# Fitting an antibody to ribosomal protein uS8

The starting design is an antibody Fv that sits with both its heavy and light chains against uS8, a protein of the bacterial small ribosomal subunit. Every structure and effect described here comes from computer prediction rather than measurement, and real binding may differ.

The target sequence is MNTDPIADFLTRVRNASSARKKVVEIPASNTKKAMTKILFEKGYISNYKFEEDDKQGVIKIALKYNPSTKTPAITKLQRISSPGLRKYSNSKELPRVLNGLGIAIVSTSKGVVTDKEARTQNIGGEVLCYVY

The starting design is VH: DVQLQESGPSLVKPSQTLSLTCSVTGDSESGPIISWIRKFPGNRLEYMGYVFFSGRTKYNPSLKSRISITRDTSKNQYYLDLNSVTTEDTATYYCANGNFDYWGQGTLVTVSA VL: DIVLTQSPATLSVTPGNSVSLSCRASQSIIDDLHWYQQKSHESPRLLIKAADELASGIPSRFSGSGSGTDFTLSINSVETEDFGMYFCQQAYTFPLTFGGGTKLEIK

Computed backbone of the complex, before any changes:
């Protein structure tokens, strides 16, 4: 049971990546779908698919690994804002992850975006996680 | 605190592979990434690429077919290989952490016949 | 790639006077611009983060300003240890790029 569905999403991706699985399946939500699209666009996963079921649907994520070294494309998924302690930031103070080499995923009034995209639009929001 | 130190040959012949080592000491167990940067004669700086402690890499497209950055986790060492060098690869090579607040002292590599 | 153009290439100043160094980006990088100092035979030293945030241990006579495409590093009352090269660096998009540098020298 899960009072933090985003933390559950990140944990499932992290655990599957550590176990070197090819695919992970996660119960869908609009926020998780938006986060999945960002992970794909930024090169952290190789593919994804949204499938219907008789519930809220399923997200299938094809995990990405270096073909030679077998290392995962995802190094870290760090939950920032949580139900017990929400973390908000205005656009000027949004974190920069590793001099721009990583990302922060931010929930804003205009959707779920990266820290860079939020700064470009001059909007703040809730900092959901860091990825790198 | 983190300390970085570059080592390797100071002279490499054209067409050979330039190989350098960045040794990292101090701190931070999960220090997330090491970058390689070079400074050419005339003071131009070029970002070459990075490697995470996990082994994940990304390279400047200008070097993509020639560059390889790797890591030995047991030695906390990071390696730069640059293939098929020419005299235009003569530069001082630096390694740095992800925020560029810690840099090695740099090592000059001359590419000459 | 984002090109950073620094001007002037060389700036001569008498200690005690103030100077401003320019960095211009080929496209907007919002405030993802960092400044470094490099003295002869030394490694680069981070001065300013994110256009205007002073790095740890850097004297308050250094300051940064700007956003978008035009950025300025200011040194109020230059001291003799400030002479050397200054570089800007963008963190907006990969690959990370540096400006061509400004040499600050004694007049």
């Amino acid at each position: 049971m899960n009072t933090d569905p985003i933390a559950d999403f990140l944990t499932r991706v992290r655990n599957a990546s550590s176990a070197r699985k090819k695919v992970v399946e996660i119960p869908a939500s609009n926020t998780k779908k938006a986060m999945t699209k960002i992970l794909f666009e930024k090169g952290y996963i190789s593919n994804y698919k949204f499938e219907e079921d008789d519930k809220q649907g399923v997200i299938k994520i094809a995990l990405k690994y270096n073909p030679s070294t077998k290392t995962p494309a995802i190094t870290k998924l760090q939950r920032i804002s949580s139900p017990g302690l929400r973390k908000y930031s205005n656009s000027k103070e949004l974190p920069r992850v590793l001099n721009g080499l990583g990302i922060a995923i931010v929930s804003t009034s205009k959707g779920v975006v990266t820290d860079k995209e939020a700064r470009t639009q001059n909007i703040g929001g809730e900092v959901l996680c860091y990825v790198y | 605190d983190v300390q970085l130190q570059e080592s390797g040959p100071s002279l490499v012949k054209p067409s050979q592979t330039l190989s350098l080592t960045c040794s990292v000491t101090g701190d931070s167990e999960s220090g997330p990434i090491i970058s390689w940067i070079r400074k050419f004669p005339g003071n131009r700086l070029e970002y070459m690429g990075y490697v995470f402690f996990s082994g994940r890499t990304k390279y400047n497209p200008s070097l993509k077919s020639r560059i390889s950055i790797t890591r030995d986790t047991s030695k906390n060492q990071y390696y730069l290989d640059l293939n098929s060098v020419t005299t235009e690869d003569t530069a001082t090579y630096y390694c740095a952490n992800g925020n560029f607040d810690y840099w090695g002292q740099g090592t000059l590599v001359t590419v000459s016949a | 790639d984002i090109v950073l153009t620094q001007s002037p290439a060389t700036l001569s100043v008498t200690p005690g006077n103030s100077v401003s160094l320019s960095c211009r980006a080929s496209q907007s990088i919002i405030d993802d611009l960092h400044w470094y100092q490099q003295k002869s035979h030394e490694s680069p030293r981070l001065l300013i983060k994110a256009a205007d945030e002073l790095a740890s241990g850097i004297p308050s006579r250094f300051s940064g300003s700007g956003s978008g495409t035009d950025f300025t590093l200011s040194i109020n009352s230059v001291e003799t240890e400030d002479f050397g090269m200054y570089f800007c660096q963008q963190a907006y998009t990969f690959p990370l790029t540096f400006g061509g540098g400004t040499k600050l020298e004694i007049k």

Numbering runs sequentially along each chain, not by an antibody scheme. Both chains meet the target loop carrying L98, N99 and L101. Heavy P32, I33 and F52 pack on L98; heavy Y50, heavy I33, light F94 and light L96 surround L101; and light H34 hydrogen bonds to N99. On one flank, heavy S54 and R56 hydrogen bond to target T75 and A73. On the other, light D31 and D32 form salt bridges with target R96, and D32 with R119 too.

Each design is compared with the parent, meaning the best design so far.

## Heavy CDR3 and the surrounding loops

Is heavy F100L + light I30F a tighter or a looser binder than the parent? Much looser, the prediction says. Heavy F100 only grazes target N99, while light I30 packs on target R119 and T120. The variant has no reliable pose, so its contacts are unknown. A ring may be too bulky at light 30, or the Fv may miss its heavy-chain phenylalanine.

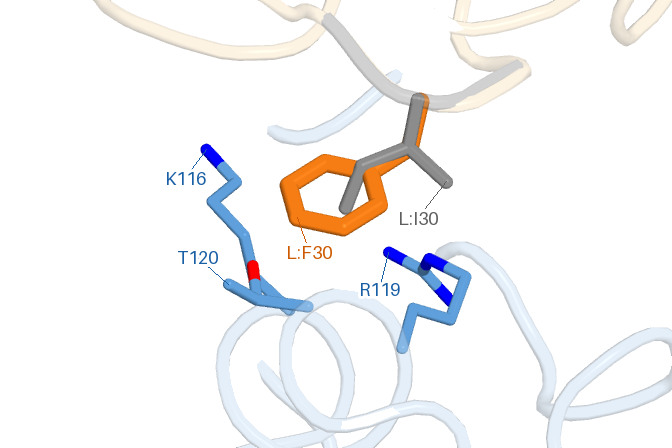
Light I30F, laid onto the parent's pose near target K116, R119 and T120, with the old side chain gray, the new one orange and the target's residues blue. The close-ups each come from a single predicted structure, whose polar contacts are dashed; the description keeps to bonds found in a majority of the models.

What happens to binding with heavy S35H + G98E? It is predicted to get far weaker. Heavy S35 just brushes target L101, and heavy G98 lies at the edge of target L98 and N99. No dependable pose emerges. Larger polar side chains may fit poorly beside these leucines, though either edit could be responsible.

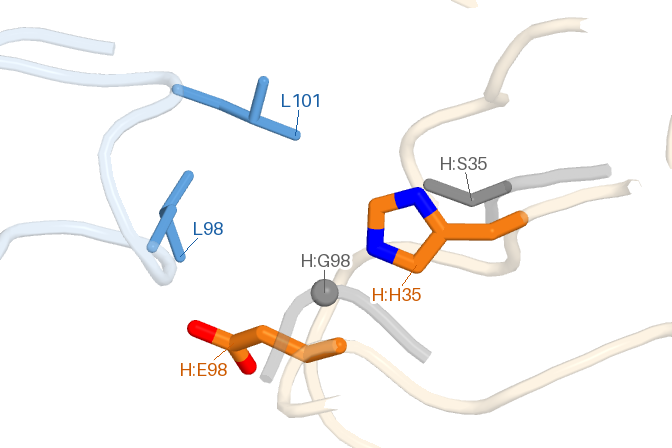
Heavy G98E and S35H, with target L98 and L101.

Would heavy N99Y + light Q89N outcompete the parent? No, it would be expected to lose. Both original residues lie just within reach of target N99, and the model cannot place the variant with confidence. One side chain grows and the other shortens, but such faint contacts do not explain the loss.

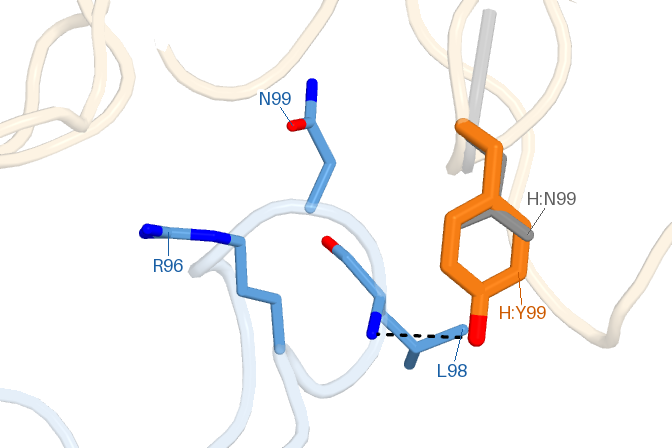
Heavy N99Y, with target R96, L98 and N99.

## Light CDR3 and target L101

Could light L96W weaken the interaction? Yes, it likely weakens it greatly. Light L96 packs on target L101, and with tryptophan there is no convincing pose. This edit comes alone, so the loss belongs to it. The large, rigid indole probably overfills a space that suits leucine.

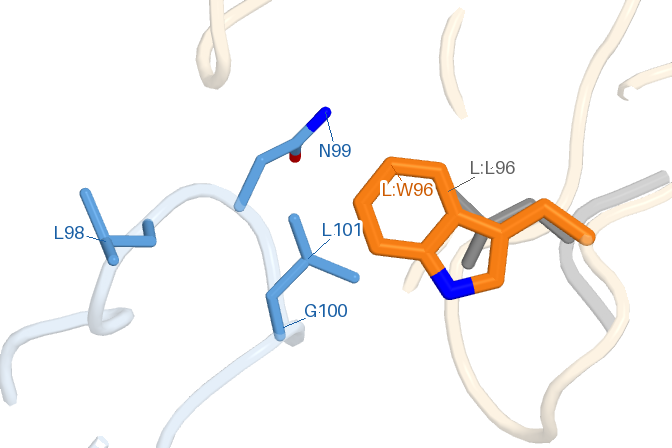
Light L96W, with target L98, N99, G100 and L101.

Does light F94V strengthen, weaken or preserve binding? It weakens it sharply, by this estimate. Light F94 also packs on target L101, and the valine variant finds no settled pose. Valine is hydrophobic too, so the loss suggests that the ring's reach and broad face matter.

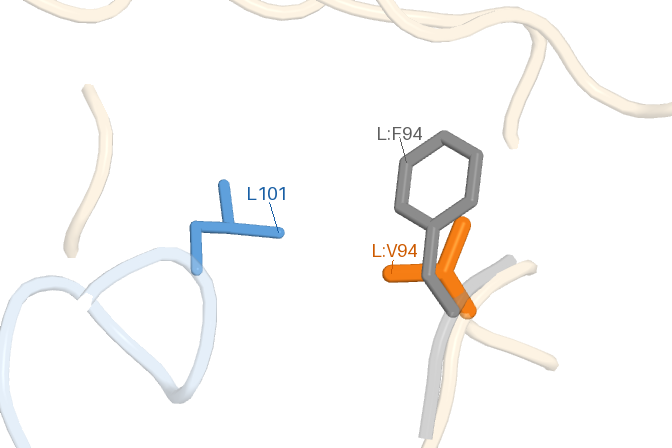
Light F94V, with target L101.

What is the verdict on heavy Y50F + light Q89L + Y92D + F94L? Strongly detrimental, as modelled. In the parent, heavy Y50 and light F94 pack on target L101, and light Q89 skims target N99. Light Y92 packs on target K116, bonds to it through its own backbone, and hydrogen bonds to target T120. The variant's pose is unresolved. Losing the light F94 ring again is a plausible cause, but the other edits may contribute.

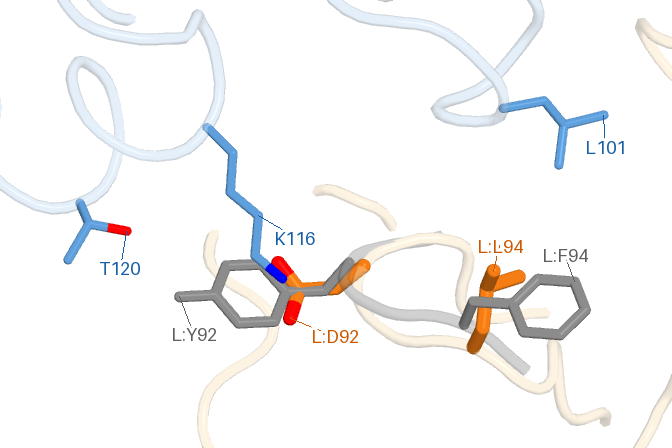
Light Y92D and F94L, with target L101, K116 and T120.

## Heavy CDR2 and the flanks

Does heavy Y50L + R56F + F100T + light A91T bind more tightly or more loosely? Neither; predicted affinity about matches the parent's. Heavy L50 still packs on target L101, and heavy T100 stays marginal. Heavy F56 gives up arginine's hydrogen bond to the target A73 backbone, but packs on N66, P72 and A73 and bonds through its backbone to T71. Light T91 trades packing on target N99 for hydrogen bonds to the N99 backbone and K116.

Elsewhere, heavy T57 gains bonds to target N66, and light D32 swaps target R119 for K116. Heavy F52 loses target L98, and light H34 loses target N99. Gains and losses appear to cancel, and the parent stays.

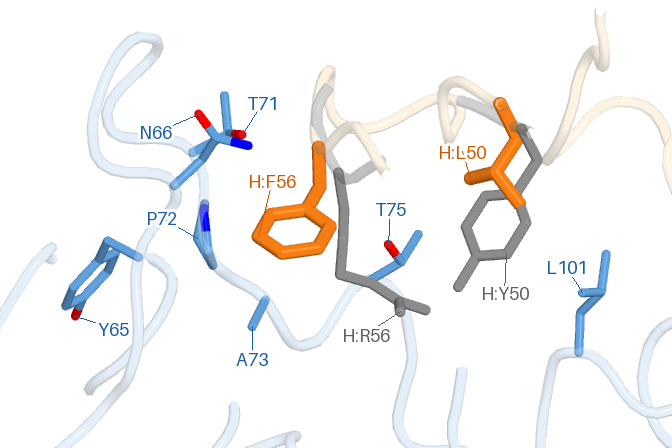
Heavy R56F and Y50L, with target Y65, N66, T71, P72, A73, T75 and L101.

How does binding respond to heavy P32Y + R56L + G98I + light I30T? It gets much weaker in the prediction. The edits replace heavy P32 against target L98 and Y132, heavy R56 against A73, heavy G98 near L98 and N99, and light I30 against R119 and T120. There is no trustworthy pose. Crowding around target L98 is possible, but no single edit can be blamed.

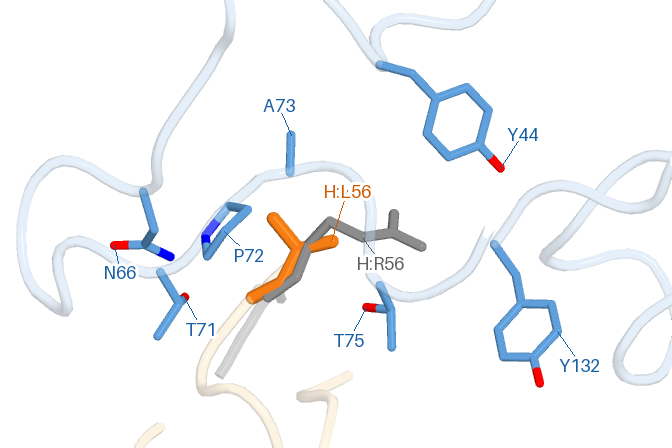
Heavy R56L, with target Y44, N66, T71, P72, A73, T75 and Y132.

Would heavy S54N + light I30V beat the parent to the target? No, plausibly it would lose. Heavy S54 packs on and hydrogen bonds to target T75, and light I30 rests on target R119 and T120. Both edits are chemically mild, yet the pose becomes uncertain. The contacts offer no explanation.

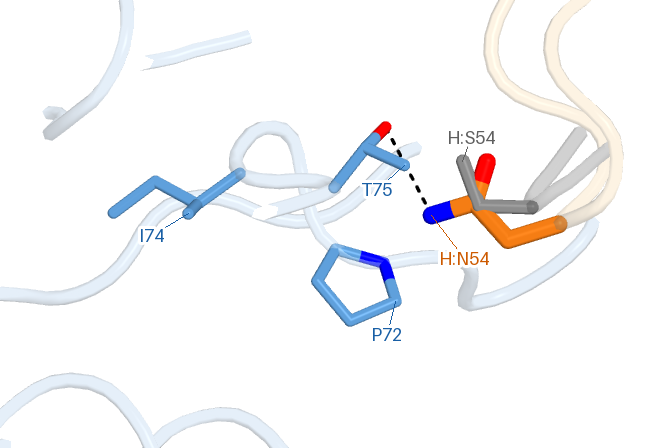
Heavy S54N, with target P72, I74 and T75.

Could heavy R56S + light F94I loosen the hold on the target? Yes, a large loss is predicted, again without a firm pose. Serine probably cannot reach target A73 as heavy R56 does, and isoleucine removes the ring beside target L101. Light F94V suggests that the latter could be enough.

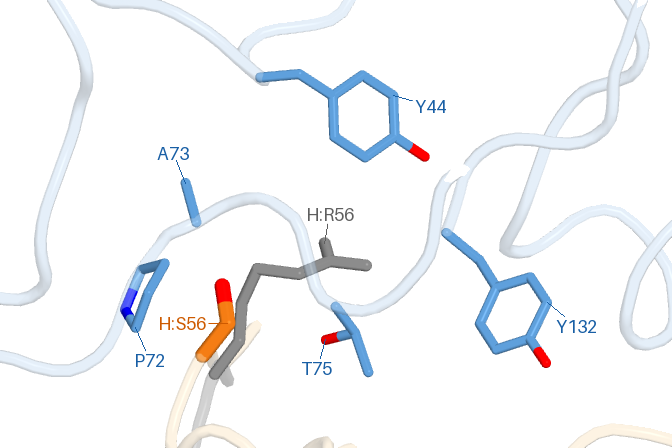
Heavy R56S, with target Y44, P72, A73, T75 and Y132.

What is the best estimate for heavy Y50N + S54N? The pair strengthens binding, by this estimate. Heavy N54 keeps serine's contacts with target T75 and adds a hydrogen bond to the target I74 backbone, which suits its longer amide side chain. Heavy N50 only grazes target L101, where tyrosine packed, and heavy F52 loses target L98. Since heavy S54N lost alongside light I30V, the added bond is unlikely to be the whole story. Both edits enter the new parent.

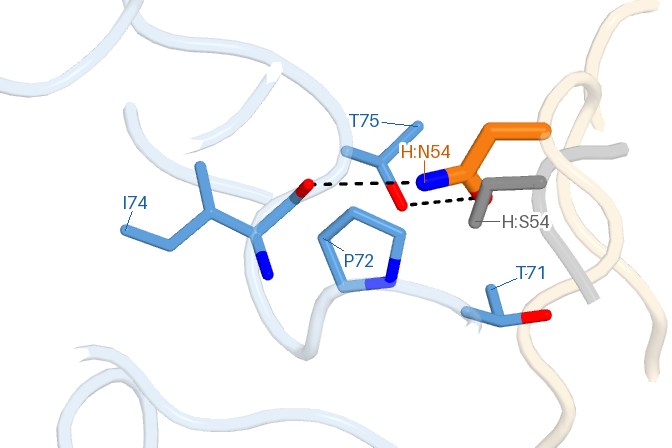
Heavy S54N, with target T71, P72, I74 and T75.

## The central loop and the light-chain rim

And the verdict on heavy G98P? Beneficial, as computed. Glycine hardly meets target L98 and N99, whereas proline packs on L98 and hydrogen bonds through its backbone to N99. Its compact ring may fill a gap while stiffening the loop. Glutamate and isoleucine appeared here only in losing combinations, so added bulk may not be enough. Heavy P98 carries forward.

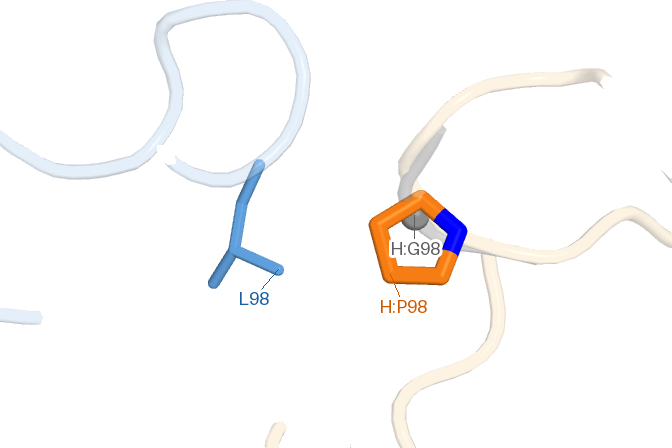
Heavy G98P, with target L98.

Is light Y92Q tighter or looser than this parent? Neither; its predicted affinity is about the same. Glutamine keeps the backbone hydrogen bond to target K116 but loses tyrosine's packing there. The light D32 bridge to target R119 and the light H34 bond to target N99 also disappear, at little apparent cost. The ring seems dispensable, but the edit brings no gain and is not kept.

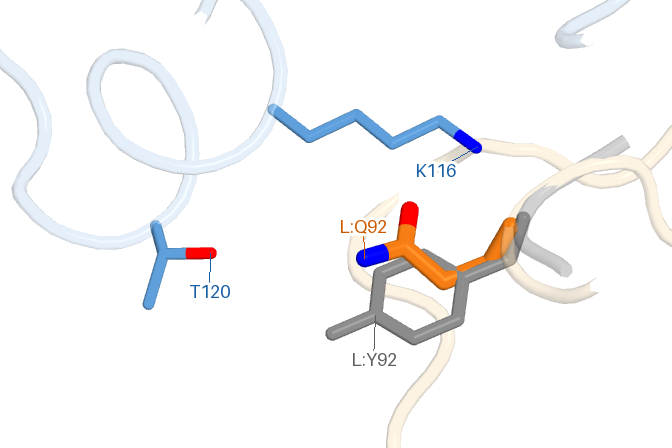
Light Y92Q, with target K116 and T120.

What happens with heavy G31I + I33A + N99D + light I30V? Predicted binding improves. Heavy 31 has no steady contact before or after. Heavy A33 gives up isoleucine's packing, which in this parent is on target L98 and Y132. Heavy P32 now packs on both and heavy F52 regains L98, while heavy F53 loses target K76.

Heavy D99 keeps the hydrogen bond to the target N99 backbone, and light V30 still packs on target R119 and T120. Alanine may let its neighbours settle closer, but no edit is isolated. All four carry forward.

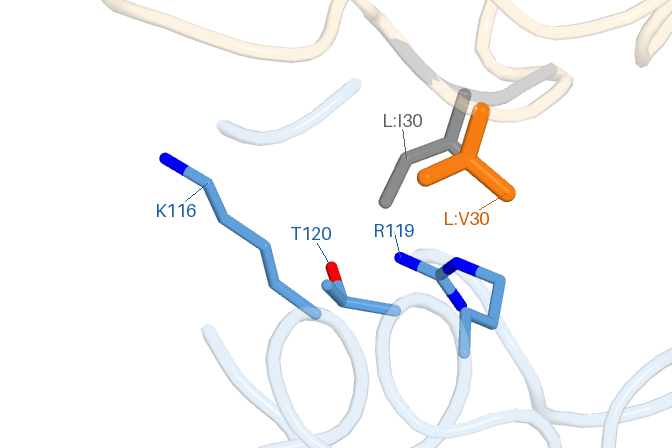
Light I30V, with target K116, R119 and T120.

Would light D52A outcompete the parent? Plausibly not; they look evenly matched in the prediction. Light D52 forms a salt bridge with target K92, and alanine makes no lasting contact. Exposed salt bridges often contribute little because water competes for both charges, which may apply here. The parent stays.

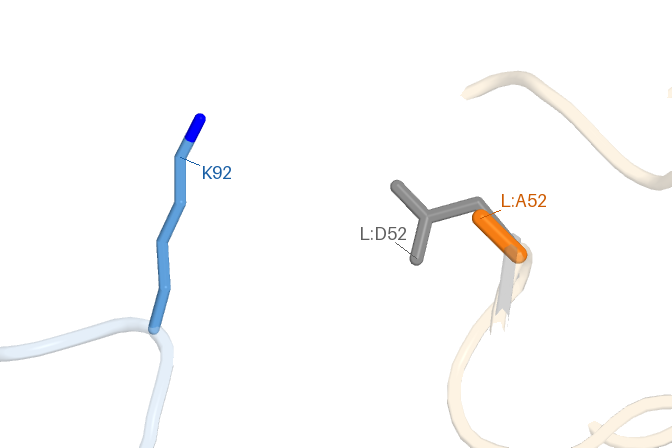
Light D52A, with target K92.

## The whole interface

The best design carries heavy G31I + I33A + Y50N + S54N + G98P + N99D and light I30V. It is predicted to bind far better than the start, with a confidently modelled interface.

Its sequence is VH: DVQLQESGPSLVKPSQTLSLTCSVTGDSESIPAISWIRKFPGNRLEYMGNVFFNGRTKYNPSLKSRISITRDTSKNQYYLDLNSVTTEDTATYYCANPDFDYWGQGTLVTVSA VL: DIVLTQSPATLSVTPGNSVSLSCRASQSIVDDLHWYQQKSHESPRLLIKAADELASGIPSRFSGSGSGTDFTLSINSVETEDFGMYFCQQAYTFPLTFGGGTKLEIK

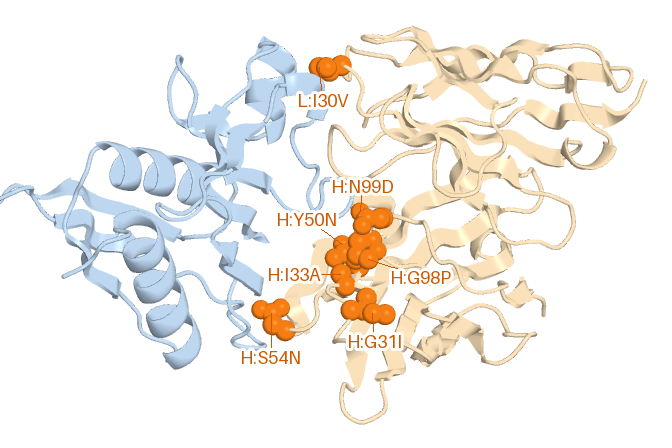
The final complex, with the target pale blue, the binder pale orange and side chains that differ from the start as orange spheres.

## What uS8 wants from a binder

The predictions favor a closely fitted, largely hydrophobic surface over target L98, L101 and Y132. Heavy P32, F52 and P98 cover L98, heavy P32, F52 and F53 meet Y132, and light F94 joins heavy F52 and N50 on L101. The clearest single-edit evidence supports proline at heavy 98, phenylalanine at light 94 and leucine over tryptophan at light 96. Heavy 33 and 50 can be smaller than they start.

Around that centre, the model favors polar partners: heavy D99 and light H34 and Q89 for target N99, and heavy N54 and R56 for target A73 through T75. Light D31 and D32 pair with the target's arginines, though these aspartates are never edited. A modest branched side chain serves at light 30, while the light Y92 ring and light D52 salt bridge appear optional.

The predictions argue most clearly against disturbing the fit around target L101, whether by adding tryptophan at light 96 or by replacing the light F94 ring with a smaller aliphatic side chain.